# Reading a nanobody interface with an integrase

The starting design is a 122-residue nanobody that sits against a largely helical surface of an integrase from Pseudomonadota, possibly a single domain of that protein.

Target sequence: MVLNEVFGLLKSIGAVRSESEFSKDWLGRSECYLRSLRFVGTEPSISTIAVCASKLQHYGKRMCATHEHEYLGKRFLSLAEQCHAYINSTAEQTWMASL

Starting nanobody: QVQLVESGGALVQPGGSLRLSCAASGFTFSNSIMRWYRQAPGKEREWVATIFGFIDETAYEDSVKGRFTISRDDARNTVYLQMNSLKPEDTAVYYCAKDERFHFGGLIEKSWGQGTQVTVSS

Folding the sequences together gives this model.
Amino acid sequence: MVLNEVFGLLKSIGAVRSESEFSKDWLGRSECYLRSLRFVGTEPSISTIAVCASKLQHYGKRMCATHEHEYLGKRFLSLAEQCHAYINSTAEQTWMASL
Amino acid sequence: QVQLVESGGALVQPGGSLRLSCAASGFTFSNSIMRWYRQAPGKEREWVATIFGFIDETAYEDSVKGRFTISRDDARNTVYLQMNSLKPEDTAVYYCAKDERFHFGGLIEKSWGQGTQVTVSS
């Protein structure tokens, strides 16, 4: 799941310290959001993925403006592309199922 | 307590080579982001290279690409900077740094070493 990869990166750079911090501070959801998805066995909402993608794009572009942060910025942008691919795939499955 | 101790700085001739070392202690080294910076007289400190412990990747400032190599030895908690084809423009105090916390907006809190002097001169 793309959110696990985003969490892994943010934790490794010290942007979040825990999964609860990631859910609350990055995703803007309850601190148990990711745990609840695992417990219930459900996928994250498209709106949550869209927020994640938007933040990755925003900070990724700013970091790419300097050589010091360029590598990390590109990692953020790559994960944003994965979020967009998830959104498109999920939307496609939805409308194709109605055919 | 984070401690970073640089060594290996010396006087060398243009075209020469040096290897700098940074001995680290007081933190979990293997997942850390380690960097080299340098500060020439009268100039601001500038970024040189980064090594990411968690993904085993490296990044370099454009003027040192192909000449400098950053590496790490997790068993010895040590970061290295191999500097080849040295130029007078590389003369600076070289600092080892550890990323402490990323703040969105691009600010990274760092712990710093004391620095080691590299002089490239005839």

All structures and outcomes here are computed predictions, and none comes from an experiment. Residues are numbered sequentially along each chain, without an antibody numbering scheme.

In the binder's CDR3, F102 and F104 lie against a hydrophobic patch formed by target I13, A15, W26, Y59 and M63. CDR1 touches target I13, while CDR2 covers target L9, S12 and Y71. Binder Y37, W47 and K110 gather around target E68.

Each trial mutates the baseline, meaning the best design so far, and is compared with it. Mutations are always in the binder.

## CDR3 and the hydrophobic patch

How does E57→V + F104→K + G106→T fare, when E57 rests on target Y71, F104 on target A15, W26 and Y59, and G106 has no steady partner?

It ranks worse, and the variant cannot be placed reliably on the target. A charged lysine may suit the hydrophobic patch poorly, but any of the three mutations could be responsible.

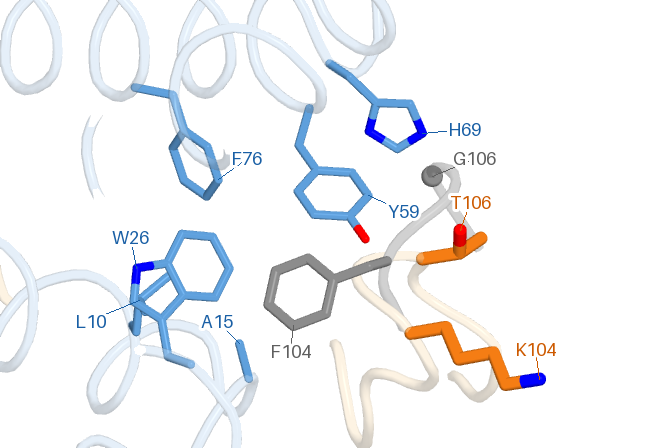
F104→K and G106→T are laid onto the baseline pose near target A15, W26, Y59 and H69, with old side chains gray, new ones orange and target residues blue. Throughout, dashed lines are the polar contacts of just the one model drawn; the text goes by what most predictions agree on, which may be fewer bonds.

What follows from G105→N, at a glycine that only grazes target Y59 and R62?

The variant ranks about the same, so the baseline stays. The asparagine just brushes target R62, which suggests that this position has room for a side chain but gains little from this one.

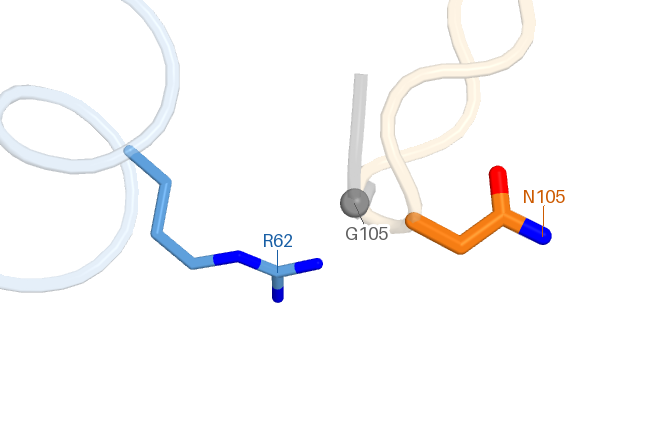
G105→N is shown beside target R62.

What does F104→E do, putting an acid where a ring lies against target A15, W26 and Y59?

Predicted affinity is lower, and no dependable pose emerges. In this design, the ring's nonpolar contacts may be needed to hold the nanobody in place.

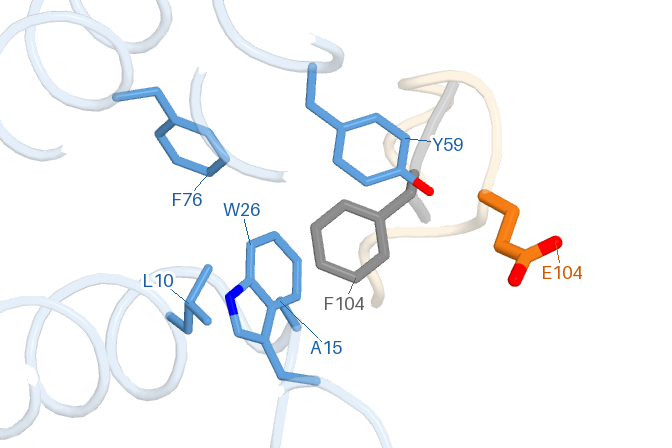
F104→E is shown with target L10, A15, W26, Y59 and F76.

Binder F102 touches target I13, A15 and M63 and shares a backbone hydrogen bond with I13. With F104 on the same patch and G106 lacking a steady contact, how does F102→L + F104→L + G106→N compare?

It scores below the baseline, with its placement uncertain. Leucine preserves hydrophobic character but changes shape, and asparagine restricts the backbone more than glycine does. The trial cannot separate these effects.

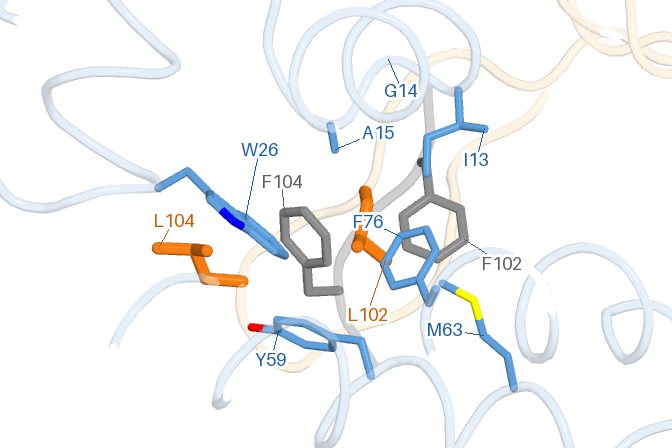
F102→L and F104→L appear among target I13, A15, W26, Y59 and M63.

How does F104→P, another replacement for the ring on target A15, W26 and Y59, affect the ranking?

The variant is a poorer predicted binder and has no well-defined pose. Proline has little reach and constrains the backbone, so it may both give up packing and bend the loop.

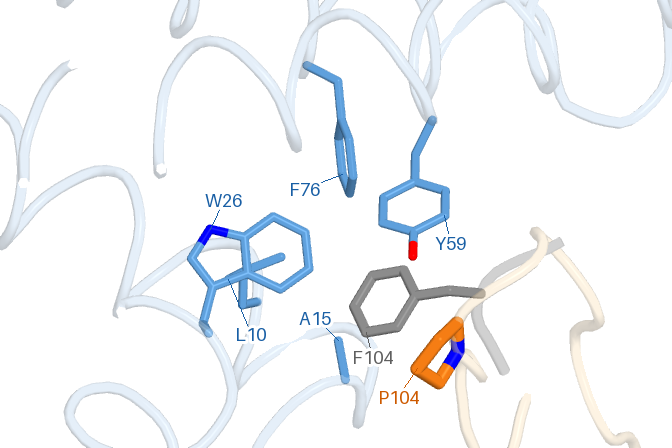
F104→P is shown near target A15, W26, Y59 and F76.

Is F102→H expected to help or hurt, given the phenylalanine's contacts with target I13, A15 and M63?

It is expected to hurt, and the modelled complex is too uncertain to supply new contacts. Histidine keeps a ring but is much more polar, probably a poor match for these nonpolar neighbors.

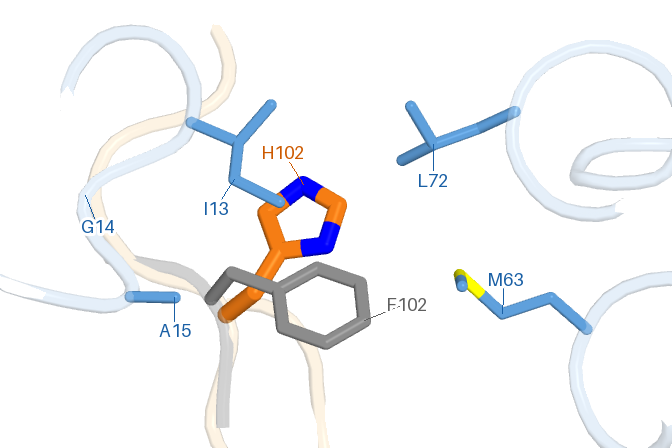
F102→H is shown with target I13, G14, A15, M63 and L72.

What about G106→A, which adds a methyl group at a position without a consistent target contact?

This ranks worse, with no reliable placement. Contacts do not explain the result, though the loop may depend on glycine's flexibility or small size. The starting design remains the baseline.

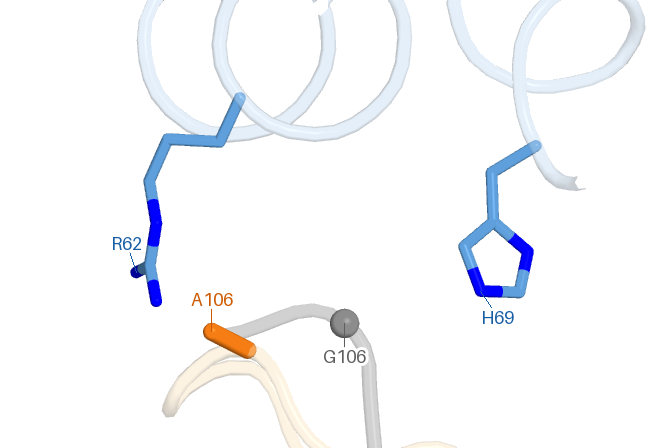
G106→A appears near target R62 and H69.

## CDR1, CDR2 and the target helices

Binder N31 lightly touches target S12, I33 rests on target I13, and I55 rests on target Y71. What is the effect of N31→E + I33→S + I55→D?

The variant ranks better, and all three mutations enter the baseline. E31 forms a salt bridge with target K11, and D55 forms one with target R75. S33 settles against target S12, hydrogen bonding through both backbone and side chain. Binder F52 gains target L9 and R75, and F54 gains target G8, while E57 loses its packing on target Y71.

Complementary charges and a close polar fit plausibly seat the loops better, although no single mutation can be given the credit.

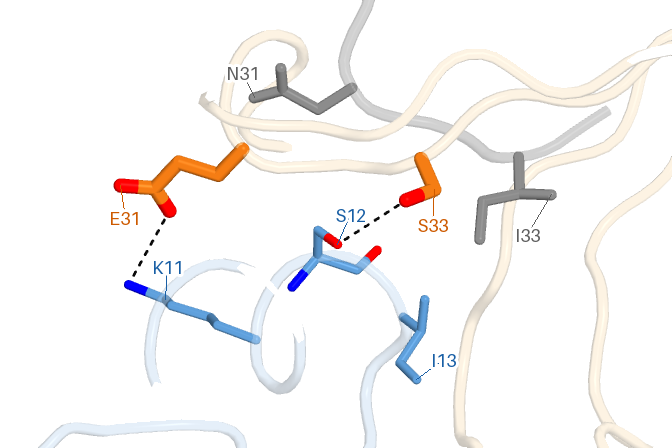
I33→S and N31→E are shown with target K11, S12 and I13.

Binder S33 now bonds to target S12, D55 pairs with target R75, and F52 contacts target L9, I13, Y71, L72 and R75. Where does S33→R + F52→L + D55→L land?

It scores far below the baseline, and no trustworthy pose is found. Arginine may be too bulky for the serine's site, leucine at 52 offers less surface, and leucine at 55 cannot form a salt bridge. Their shares of the loss are unknown.

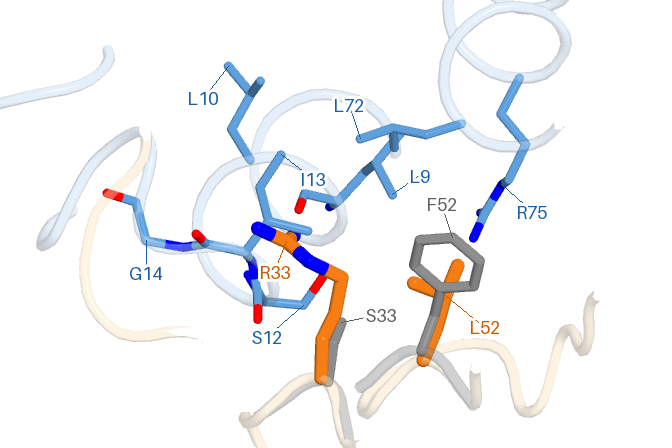
F52→L and S33→R are laid onto the baseline pose near target L9, S12, I13, L72 and R75.

What happens with S33→K + D99→N + F104→L, where S33 bonds to target S12, D99 touches target I13, and F104 meets target A15, W26, Y59 and F76?

Predicted affinity is far lower, and the binder's position is unresolved. Both trials with a long, positive residue at 33 fare badly, perhaps through crowding or repulsion from target K11, but each carries other mutations too.

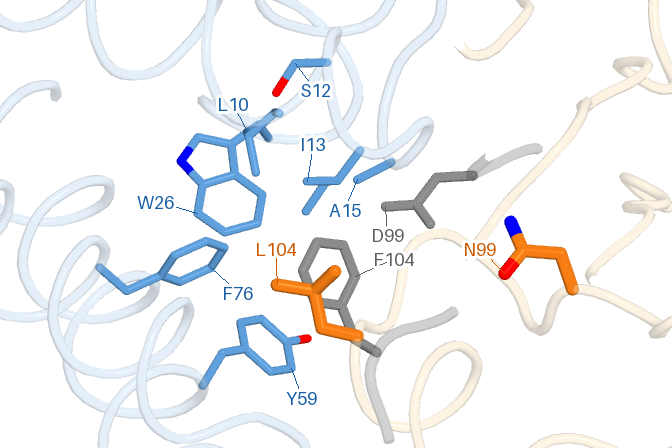
F104→L and D99→N appear with target I13, A15, W26, Y59 and F76.

## Around target Y59 and Y71

How does F104→E fare on the present baseline, where the ring contacts target A15, W26, Y59 and F76?

This time it gives a better predicted binder and is carried forward. E104 keeps contact with target Y59, and binder F102 now reaches Y59 as well.

The same mutation ranked worse in the starting design. One reading is that the new CDR1 and CDR2 contacts hold the binder well enough for CDR3 to rearrange without this ring. A mutation's effect can depend on the rest of the interface.

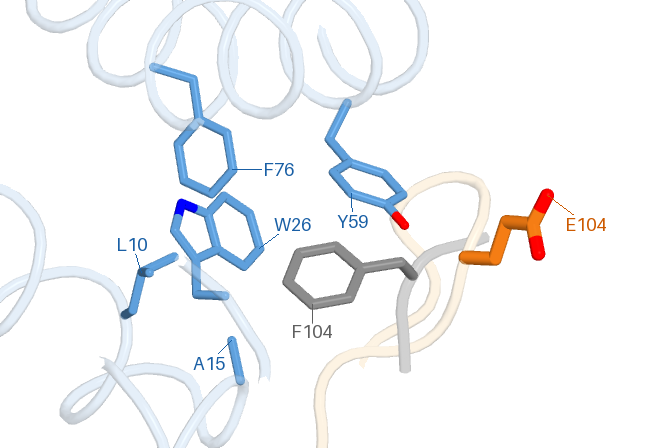
F104→E is shown against target A15, W26, Y59 and F76.

Binder F52 lies against target L9, Y71, L72 and R75, T58 skims target Y71, and E104 rests on target Y59. What does F52→P + T58→R + E104→D do?

It ranks far worse and yields no credible pose. Trading a well-surrounded ring for proline is a likely cause, though the added arginine or the shorter acid could also contribute.

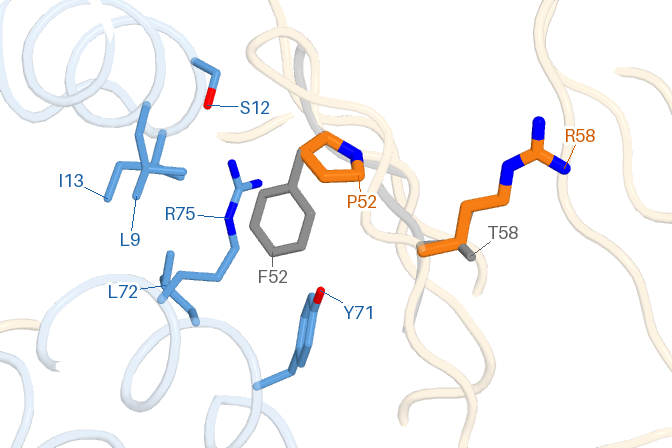
F52→P and T58→R are laid onto the baseline pose beside target L9, Y71, L72 and R75.

Binder F102 contacts target I13, A15, Y59 and M63, with backbone hydrogen bonds to target I13 and G14. H103 has no steady partner, and G105 grazes target Y59 and R62. How does F102→L + H103→L + G105→D compare?

It scores above the baseline and replaces it. L102 loses the backbone bonds but nestles among target A15, W26, Y59 and M63. L103 only brushes target Y59, as D105 does target R62. Elsewhere, binder F54 trades target K11 for E5 and L9, I108 gains target L72, and G106 loses a backbone hydrogen bond to target H69.

Leucine may fit the space near target W26 that binder F104 once occupied. That could explain why F102→L appears in both a poorer and a better combination, but neither isolates it.

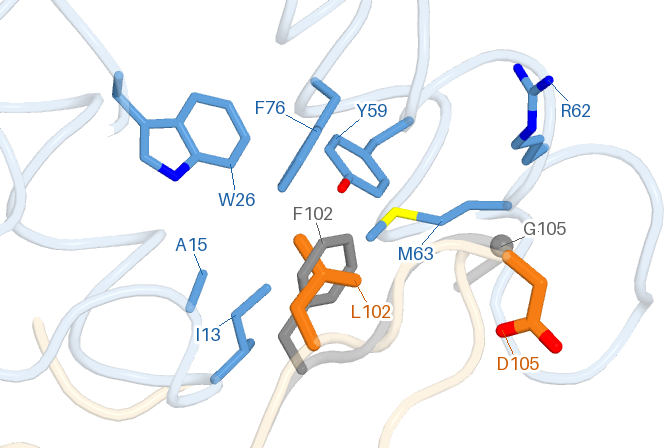
F102→L and G105→D are shown with target A15, W26, Y59, R62 and M63.

What comes of F54→M, at a ring lying along target E5, G8 and L9?

Predicted affinity is essentially unchanged, and F54 stays. Methionine retains only the contact with target G8, suggesting that the ring's other contacts add little.

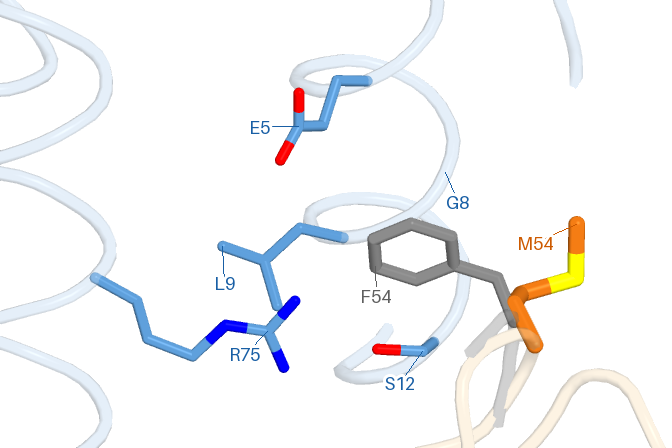
F54→M appears beside target E5, G8, L9 and S12.

## Around target S12, I13 and H69

Binder S32 just reaches target S12, D55 pairs with target R75, and I108 touches target I13, H69 and L72. How does S32→R + D55→S + I108→L rank?

It ranks far worse. R32 hydrogen bonds to the backbone of target K11 and S12, but S55 loses the salt bridge and L108 no longer reaches target L72. Binder S33 also gives up a hydrogen bond to the target S12 backbone, and F52 loses target L9 and L72. The new bonds apparently cannot offset losses spread across the interface.

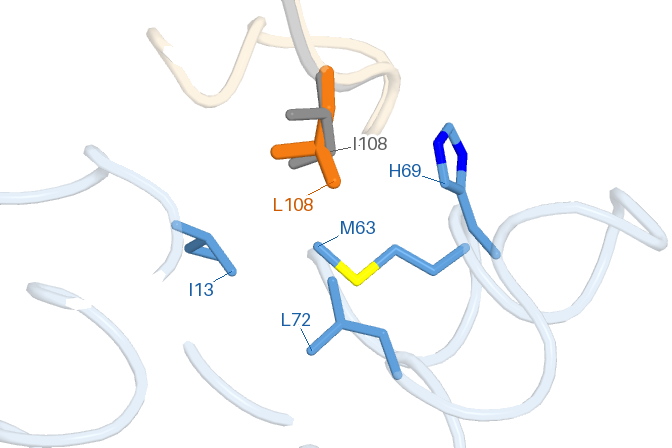
I108→L is shown among target I13, M63, H69 and L72.

What is expected of D99→M + L102→W + D105→I, when D99 touches target I13, L102 meets target A15, W26, Y59 and M63, and D105 skims target R62?

The combination is expected to hurt greatly. M99 still touches target I13, W102 exchanges target M63 for F76, and I105 leans on target R62. Binder R35 gains a salt bridge to target E68 and a hydrogen bond to target H69, while I108 loses target L72.

These contacts do not readily explain so large a drop. Tryptophan may crowd the patch, or the two lost acids may matter.

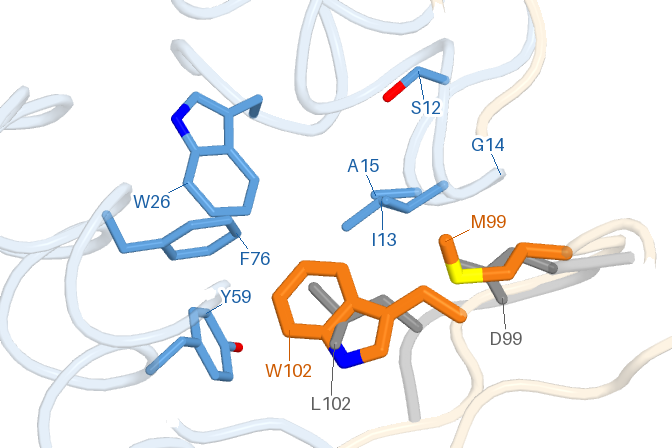
L102→W and D99→M appear with target I13, A15, W26, Y59 and F76.

What does L107→G do, removing a side chain that makes only glancing contact with target H69?

Predicted affinity is higher, and the mutation is kept. G107 still only grazes target H69, while binder E31 adds packing against target K11 and L102 loses target M63. The contacts offer no clear cause. Glycine may let the loop relax, or shedding a little-used hydrophobic side chain may be favorable.

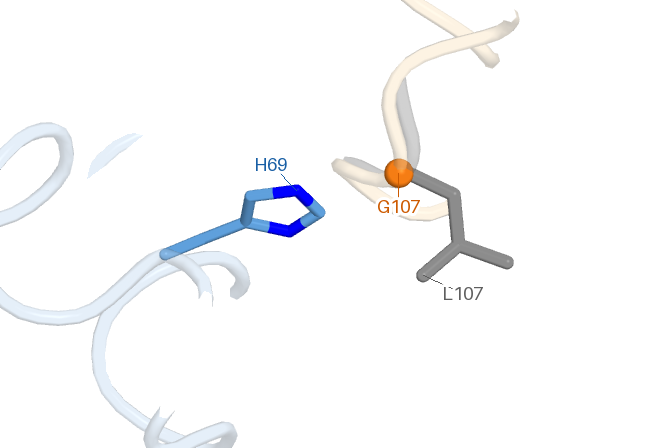
L107→G is shown next to target H69.

## The whole interface

The best design overall carries N31→E + I33→S + I55→D + F102→L + H103→L + F104→E + G105→D + L107→G. It ranks far better than the start, and its interface is predicted with confidence.

Final nanobody: QVQLVESGGALVQPGGSLRLSCAASGFTFSESSMRWYRQAPGKEREWVATIFGFDDETAYEDSVKGRFTISRDDARNTVYLQMNSLKPEDTAVYYCAKDERLLEDGGIEKSWGQGTQVTVSS

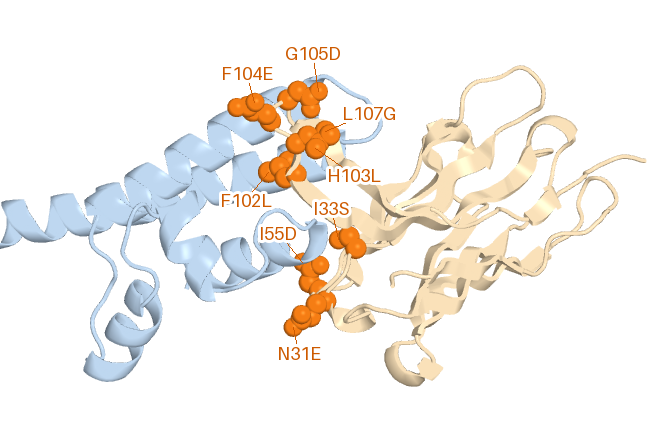
The final complex shows the target in pale blue and the binder in pale orange, with side chains that differ from the start as orange spheres.

The predictions favor acids at binder positions 31 and 55, facing target K11 and R75, and a small hydrogen-bonding serine at 33 against target S12. These arrived together, so the evidence supports them as a set.

For packing, they favor an aromatic F52 against target L9, Y71, L72 and R75, a medium-sized hydrophobic residue at 102 against target A15, W26 and Y59, and I108 against target I13, H69 and L72. Binder Y37, W47 and K110 meet target E68 in both the starting and final designs, though no trial tests them. Glycine is favored at 106 and 107, while 54 and 105 show some tolerance. Glutamate at 104 is favored only after the CDR1 and CDR2 mutations are in place.

The predictions argue against histidine at 102, alanine at 106 and, in the starting design, proline or glutamate at 104. Combined mutations also suggest avoiding long positive side chains at 33, tryptophan at 102, and the loss of either the ring at 52 or the acid at 55.